Engineer: The target is a co-chaperone DjlA N-terminal domain-containing protein from Bacteroidales: MNVILSKQEKYAIVSVLIKIMEADGIIDPHEVEFLDGVLVDLNISEQEMEIIQEYDLGQDIAIIKQLSNEKMNAAKELFIKMAKCDGYADPRELQIISSLA

The starting nanobody, numbered sequentially along its chain, is: QVQLQESGGGLVQPGGSLTLSCAASGYTDDILEMGWFRQAPGKENEGVAAIILPINRTTYADSVKGRFTISRDNAKDTVYLRMNSLKPEDTAIYYCASLVRDLETNRVTEYWGQGTQVTVSS

Co-folded model of the target and the binder:
Amino acid sequence: MNVILSKQEKYAIVSVLIKIMEADGIIDPHEVEFLDGVLVDLNISEQEMEIIQEYDLGQDIAIIKQLSNEKMNAAKELFIKMAKCDGYADPRELQIISSLA
Amino acid sequence: QVQLQESGGGLVQPGGSLTLSCAASGYTDDILEMGWFRQAPGKENEGVAAIILPINRTTYADSVKGRFTISRDNAKDTVYLRMNSLKPEDTAIYYCASLVRDLETNRVTEYWGQGTQVTVSS
């Protein structure tokens, strides 16, 4: 991800990624690997992860809808990649992504 | 080099319980996931339960929620799957698996045990 994000923007994006990963009730190591890569890139600490997991989807949407076009495009790319990690996009994952449109 | 060895499988009646163990050795890097997968005859491999360390949460397949519990003993590098209220549909080979990131190369490797048979039959 090649954009500079605020703390709250990082947290909302990671919060959505976690929600997408968990949405279909399927355990897939590719999703965990993808999430880990994002956490490393954004330098998210364990303490920050505790904060992120308290975000609800409504809070996430409010923050993400105010992103600039460049930031929004980067975030959507991450969400789509997470949803397609196993080569199949579950309807529940797609519903989350569409609510951010 | 990570090595995983399952134990605790066997034959049990419907409604019964089993606890599977996975003994791990060789963890020298970042563990991302420790979990259990299963494959029933004629079906694809499916995830059963996992500990996802980056988010510090356990997750379960919908089919086992409320019946199965995954836990970890960090001191012994052992992962357990406590299975209650077993059904014939739970019959499968159960595999322990781990996802590990190499601290030097950042490569992620998936390690698997050899599997242990669980049979639920009346």

Where do they meet?

Analyst: On a mostly helical patch of the target, where hydrophobic Ile18, Ile27, Pro29 and Val32 lie among acidic Glu22, Glu33 and Asp36 and polar Gln53. Every structure and binding effect here is computed, not measured.

Engineer: The first round makes Arg57→Ile in the binder's CDR2. What does the arginine do?

Analyst: It forms a salt bridge with the target's Glu22 and rests against Gln53. The variant underperforms badly in silico, with no reliable placement on the target. A branched hydrocarbon is probably a poor neighbour for these polar groups.

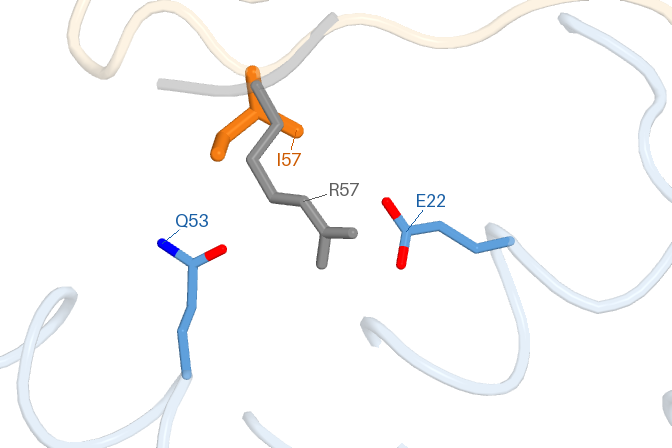
Arg57→Ile laid onto the earlier pose near Glu22 and Gln53, with the old side chain gray, the new one orange and target residues blue. The close-ups each come from a single predicted structure, whose polar contacts are dashed; the description keeps to bonds found in a majority of the models.

Engineer: What about Leu99→Val with Arg101→His, in CDR3?

Analyst: Leu99 lies against the target's Pro29, Val32 and Glu33, while Arg101 pairs with its Asp36. The combination is far inferior by the score, and its pose is uncertain. Valine is shorter and histidine mostly uncharged, so either could contribute.

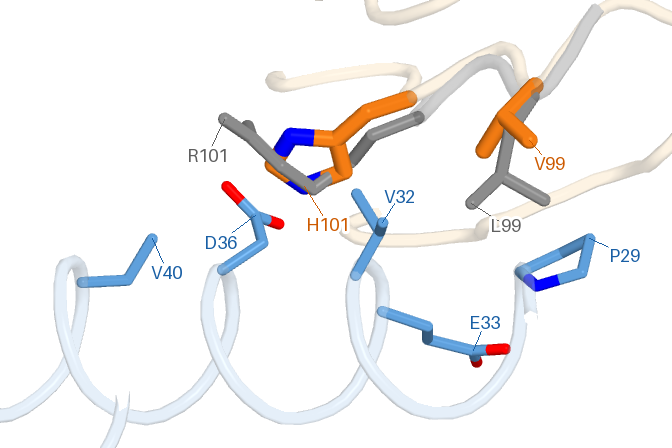
Leu99→Val and Arg101→His laid onto the earlier pose beside target Pro29, Val32, Glu33 and Asp36.

Engineer: And Leu32→Ile in CDR1, together with Arg57→Ser?

Analyst: Leu32 contacts the target's Asp36, and Arg57 bridges to Glu22. Binding is predicted to weaken sharply. No dependable pose emerges, and the two substitutions' effects can't be separated.

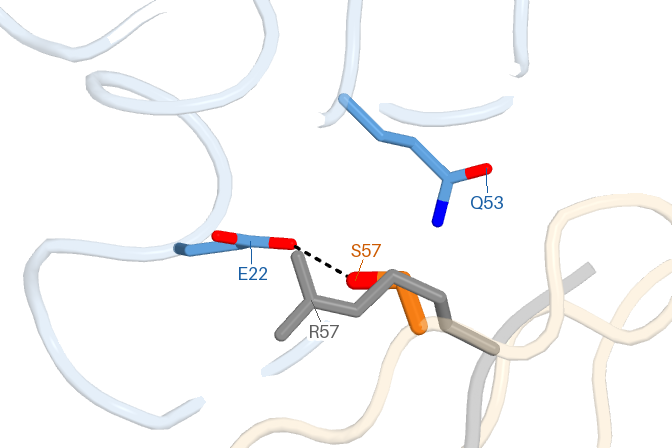
Arg57→Ser with the target's Glu22 and Gln53.

Engineer: How does Arg57→Tyr fare?

Analyst: It replaces the same partner of Glu22 and Gln53, and is predicted to bind much more weakly. The complex is too uncertain to read, but a rigid, uncharged ring may fit this polar spot poorly.

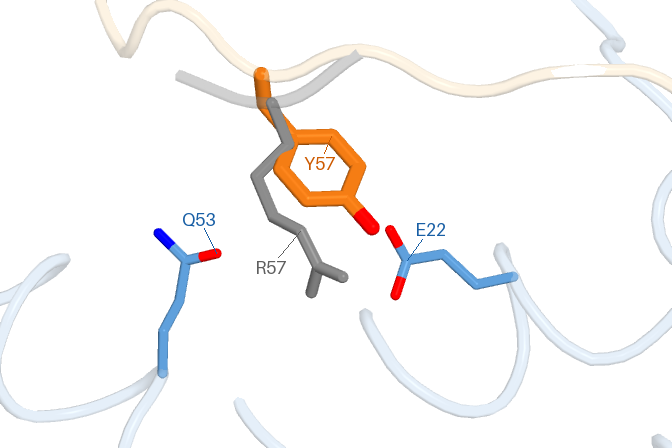
Arg57→Tyr laid onto the earlier pose near target Glu22 and Gln53.

Engineer: Next come Ile55→Val in CDR2 and Arg101→Phe.

Analyst: Ile55 touches the target's Ile18 and hydrogen-bonds through its backbone to Gln53, and Arg101 pairs with Asp36. This variant underperforms heavily in silico, without a trustworthy pose. It gives up both hydrophobic bulk and a charge, and either might matter.

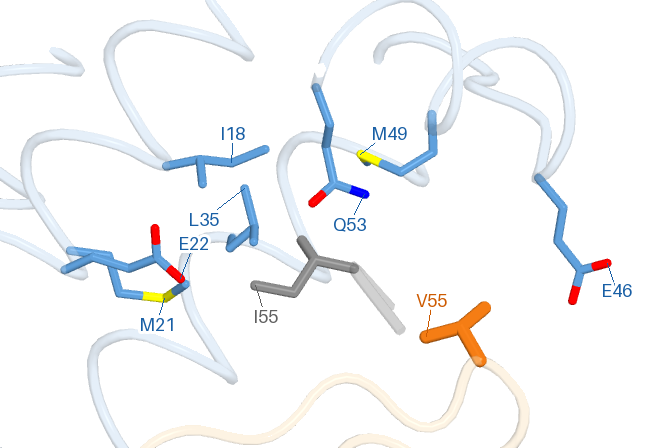
Ile55→Val laid onto the earlier pose among target Ile18, Met49 and Gln53.

Engineer: What happens with Ile55→Val alone?

Analyst: The isoleucine's partners are again Ile18 and Gln53, and the variant is inferior by the score. Valine keeps both and adds the target's Met49, so the contacts don't explain the drop. It is milder than the pair's, suggesting that Phe101 adds its own cost.

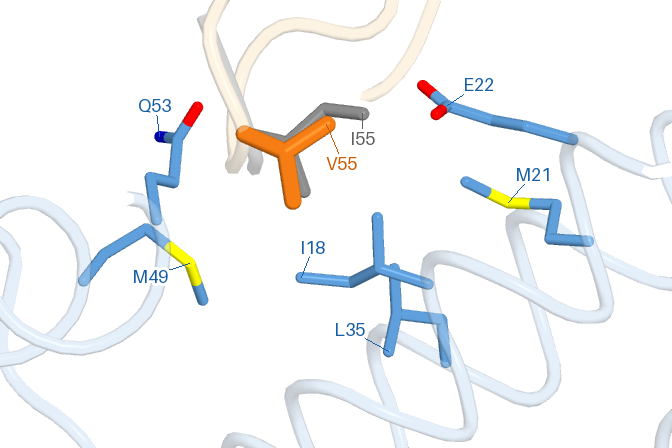
Ile55→Val with target Ile18, Met49 and Gln53.

Engineer: And Arg57→Ser combined with Thr59→Ile, both in CDR2?

Analyst: Arg57 engages Glu22 and Gln53, while Thr59 sits against the target's loop residue Ile27. The pair is predicted to weaken binding greatly. With no credible pose, I can't assign the loss to either. The starting design remains the running best.

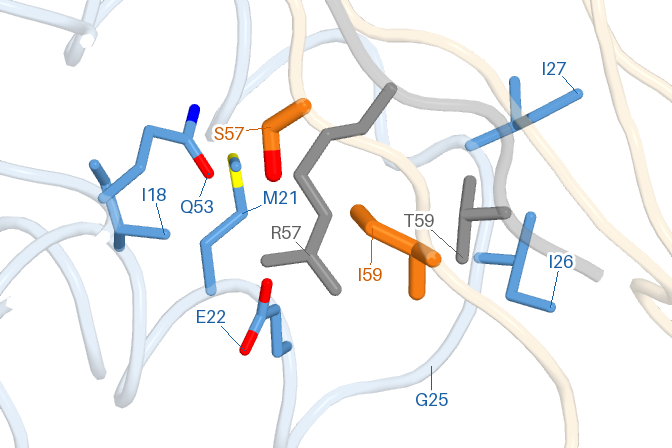
Thr59→Ile and Arg57→Ser near target Glu22, Ile27 and Gln53.

Engineer: What does Pro54→Ile do in CDR2?

Analyst: The proline only grazes the target's Leu39 and Met49. The variant outperforms the starting design in silico and becomes the running best. Ile54 nestles against Val32, Leu35, Asp36 and Leu39 on a target helix, probably covering hydrophobic surface that proline leaves unfilled.

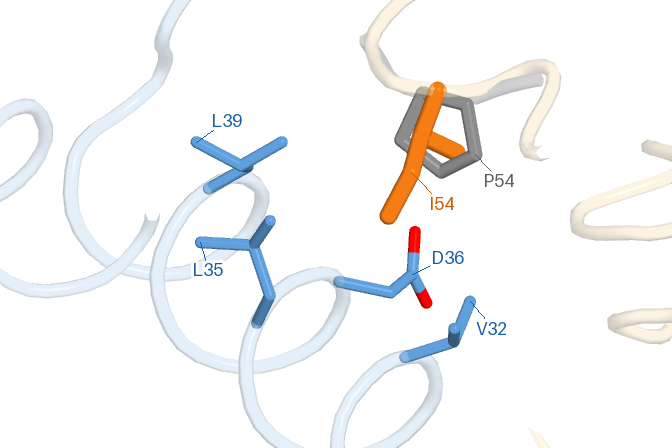
Pro54→Ile with target Val32, Leu35, Asp36 and Leu39.

Engineer: With Ile54 carried forward, how about Arg101→Asn?

Analyst: Arg101 supplies the salt bridge to the target's Asp36. The variant is predicted to bind far more weakly, and its placement is unresolved. Asparagine, like histidine and phenylalanine, lacks arginine's reach and dependable positive charge, which plausibly matter beside that aspartate.

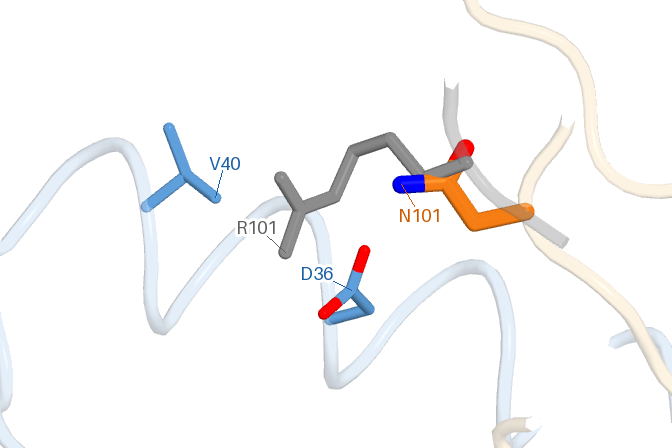
Arg101→Asn near the target's Asp36 and Val40.

Engineer: And Leu99→Thr?

Analyst: Leu99 spans the target's Pro29, Val32 and Glu33. The substitution is predicted to weaken binding. Threonine just brushes Pro29, and although the binder's Ile52 gains Met21, a short polar side chain seems unable to replace leucine's coverage.

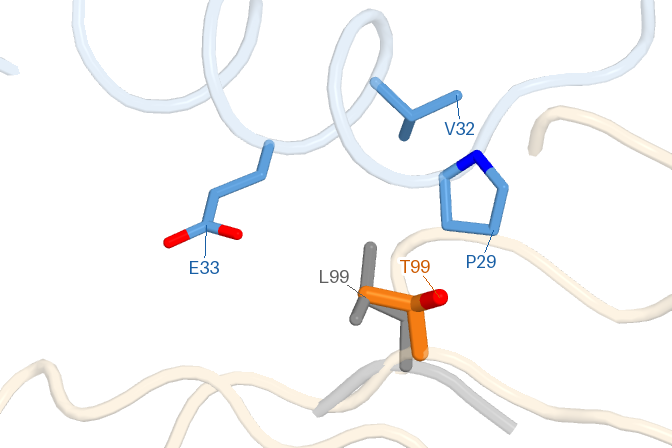
Leu99→Thr with target Pro29, Val32 and Glu33.

Engineer: What about Ile54→Phe?

Analyst: Ile54 fits against the target's Val32, Leu35, Asp36 and Leu39. By the score, phenylalanine is far inferior. It keeps those partners, and the binder's Ile52, Ile55 and Arg57 gain contacts with Met21, Leu35 and Gln53, respectively. However, Thr59 leaves Ile27, Leu99 leaves Glu33, and Arg101 loses its packing against Asp36. The larger ring may be shifting the whole interface.

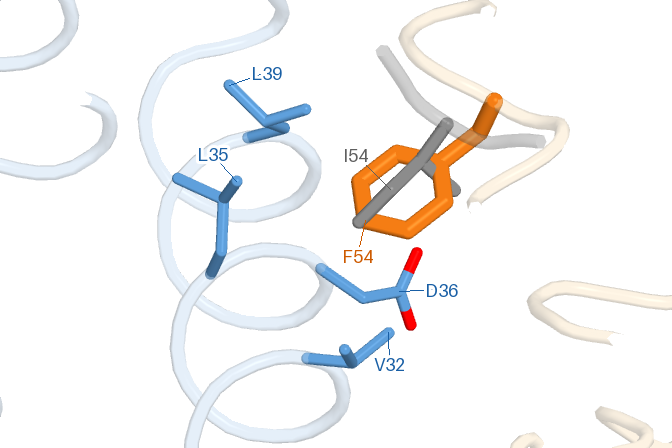
Ile54→Phe with target Val32, Leu35, Asp36 and Leu39.

Engineer: How does Arg57→Ile do now that Ile54 is present?

Analyst: Here the arginine lies along the target's Glu22 and forms a salt bridge with it. The variant underperforms the running best by a wide margin in silico. Isoleucine still touches Glu22, while the binder's Leu99 loses Glu33. Covering a carboxylate with hydrocarbon is probably costly.

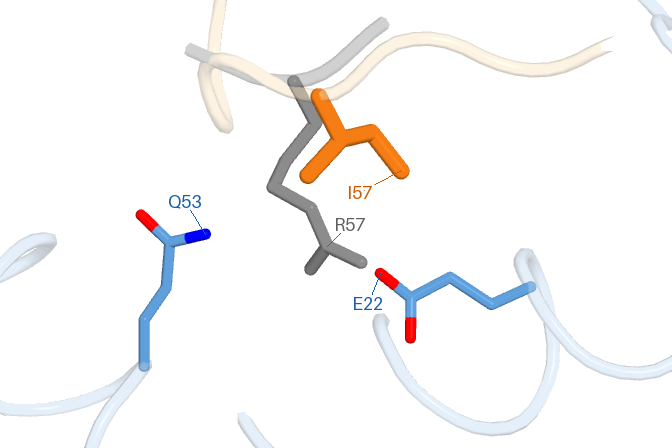
Arg57→Ile with target Glu22 and Gln53.

Engineer: And Ile54→Thr?

Analyst: That replaces the isoleucine lying against the target's Val32, Leu35, Asp36 and Leu39, and is predicted to bind more weakly. Threonine only skims Val32, Leu35, Asp36 and Met49, while the binder's Ile55 trades Met49 for Met21. It is branched like isoleucine but likely too small and polar.

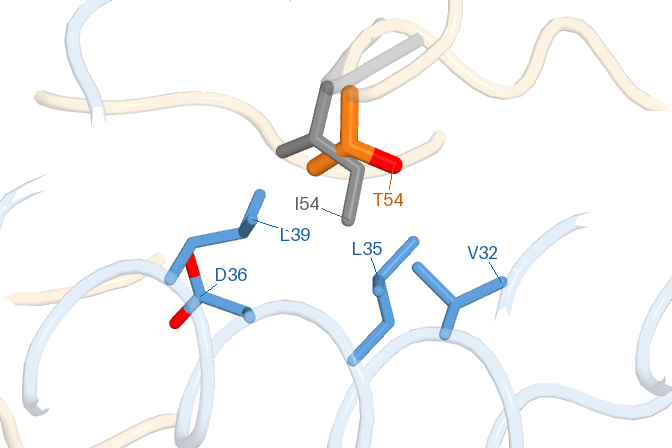
Ile54→Thr with target Val32, Leu35, Asp36 and Leu39.

Engineer: The next round pairs Leu32→Ile with Leu103→Arg in CDR3.

Analyst: Leu32 touches the target's Asp36, while Leu103 has no lasting partner on the target. The pair is superior by the score, and both join the running best. Ile32 keeps Asp36 and Arg103 makes no stable contact, while Ile54 loses the target's Val32 and Leu99 its Glu33. These contacts don't explain the gain. Added positive charge might suit this acidic target, but neither substitution can be credited alone.

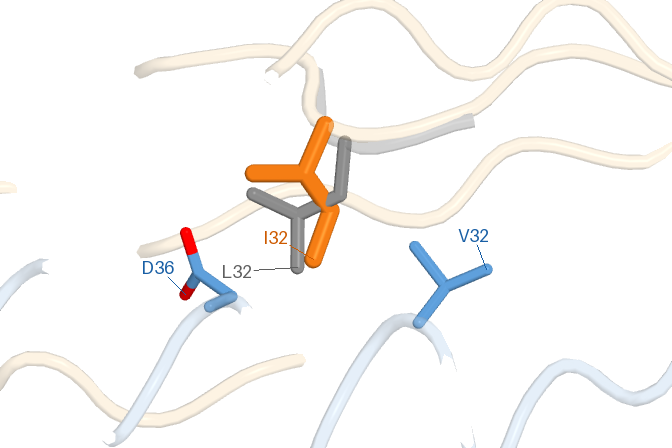
Leu32→Ile with the target's Val32 and Asp36.

Engineer: What about Glu33→Met in the binder's CDR1?

Analyst: That glutamate rests against the target's Val32. The substitution is predicted to strengthen binding, so it enters the running best. Methionine reaches Pro29 as well as Val32, and the binder's framework Phe37 regains contact with Ile27. A flexible, nonpolar chain probably suits this hydrophobic patch, and it also removes a negative charge facing an acidic target.

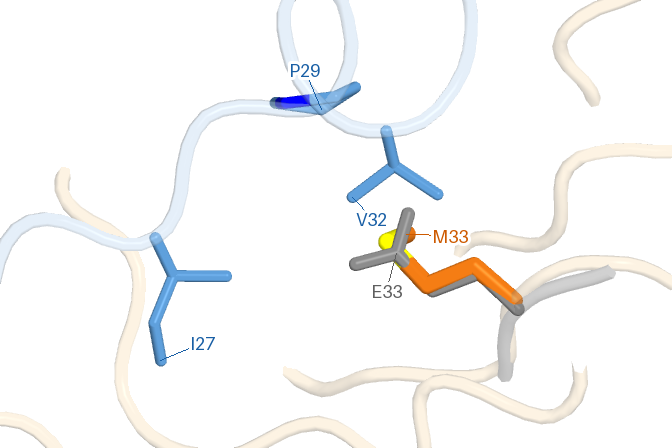
Binder Glu33→Met with target Ile27, Pro29 and Val32.

Engineer: And Arg57→Ser alone, on this design?

Analyst: Arg57 now bridges to the target's Glu22 and hydrogen-bonds to Gln53. The variant is about level by the score, so the running best keeps arginine. Serine hardly reaches Glu22, so the salt bridge appears dispensable here. Perhaps a small polar residue avoids the penalty of a hydrophobic one, or the improved interface relies less on this position.

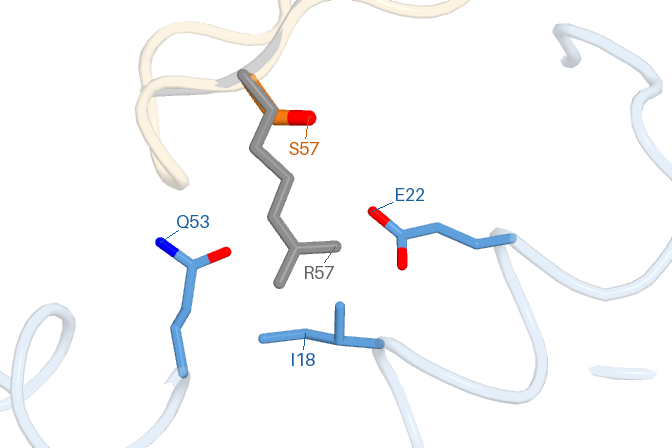
Arg57→Ser with target Ile18, Glu22 and Gln53.

Engineer: How does Ile54→Arg fare?

Analyst: Ile54 currently contacts the target's Leu35, Asp36 and Leu39. Predicted binding is much weaker with arginine. It forms a salt bridge with Asp36 and keeps Leu39 but loses Leu35, while the binder's Ile55 gains Leu35 and Leu99 regains Glu33. The new ion pair apparently can't offset placing a long, charged side chain on a largely hydrophobic spot.

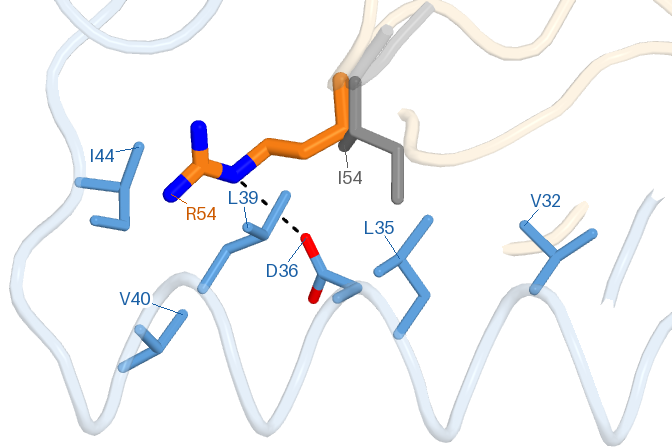
Ile54→Arg with target Leu35, Asp36 and Leu39.

Engineer: Which design is best overall?

Analyst: The one carrying Leu32→Ile, Glu33→Met, Pro54→Ile and Leu103→Arg. It is predicted to bind far more tightly than the starting design, with a confidently modelled interface. Its sequence is: QVQLQESGGGLVQPGGSLTLSCAASGYTDDIIMMGWFRQAPGKENEGVAAIILIINRTTYADSVKGRFTISRDNAKDTVYLRMNSLKPEDTAIYYCASLVRDRETNRVTEYWGQGTQVTVSS

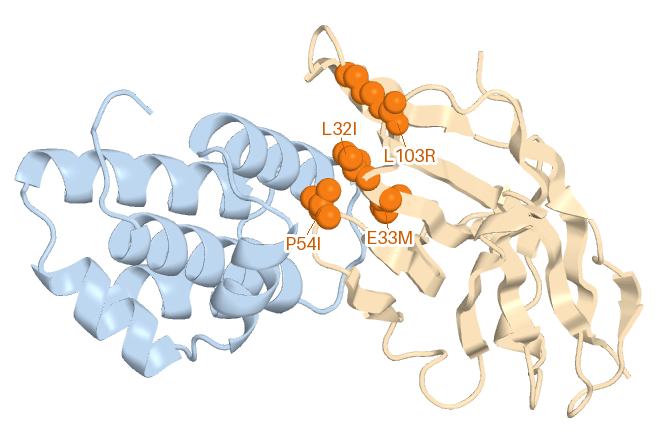
The final complex, with the target pale blue, the binder pale orange and side chains that differ from the start as orange spheres.

Engineer: What does this target want from a binder?

Analyst: The predictions favor medium-sized, nonpolar side chains over its hydrophobic surface. That means binder Ile54 against the target's Leu35 and Leu39, Met33 and Leu99 over Pro29 and Val32, and Ile55 beside Ile18 and Met49. Binder Phe37, Ala50 and Thr59 surround the target's Ile27, though none is varied alone.

Among charged contacts, the predictions favor keeping Arg101 opposite the target's Asp36. Arg57 suits Glu22, although serine does about as well in the final design. Ile32 and Arg103 are supported only as a pair.

They disfavor isoleucine or tyrosine at binder position 57, shorter side chains at 55 and 99, and the acidic residue at 33. At 54, avoid aromatic bulk, a small polar group or arginine, even though it offers a salt bridge.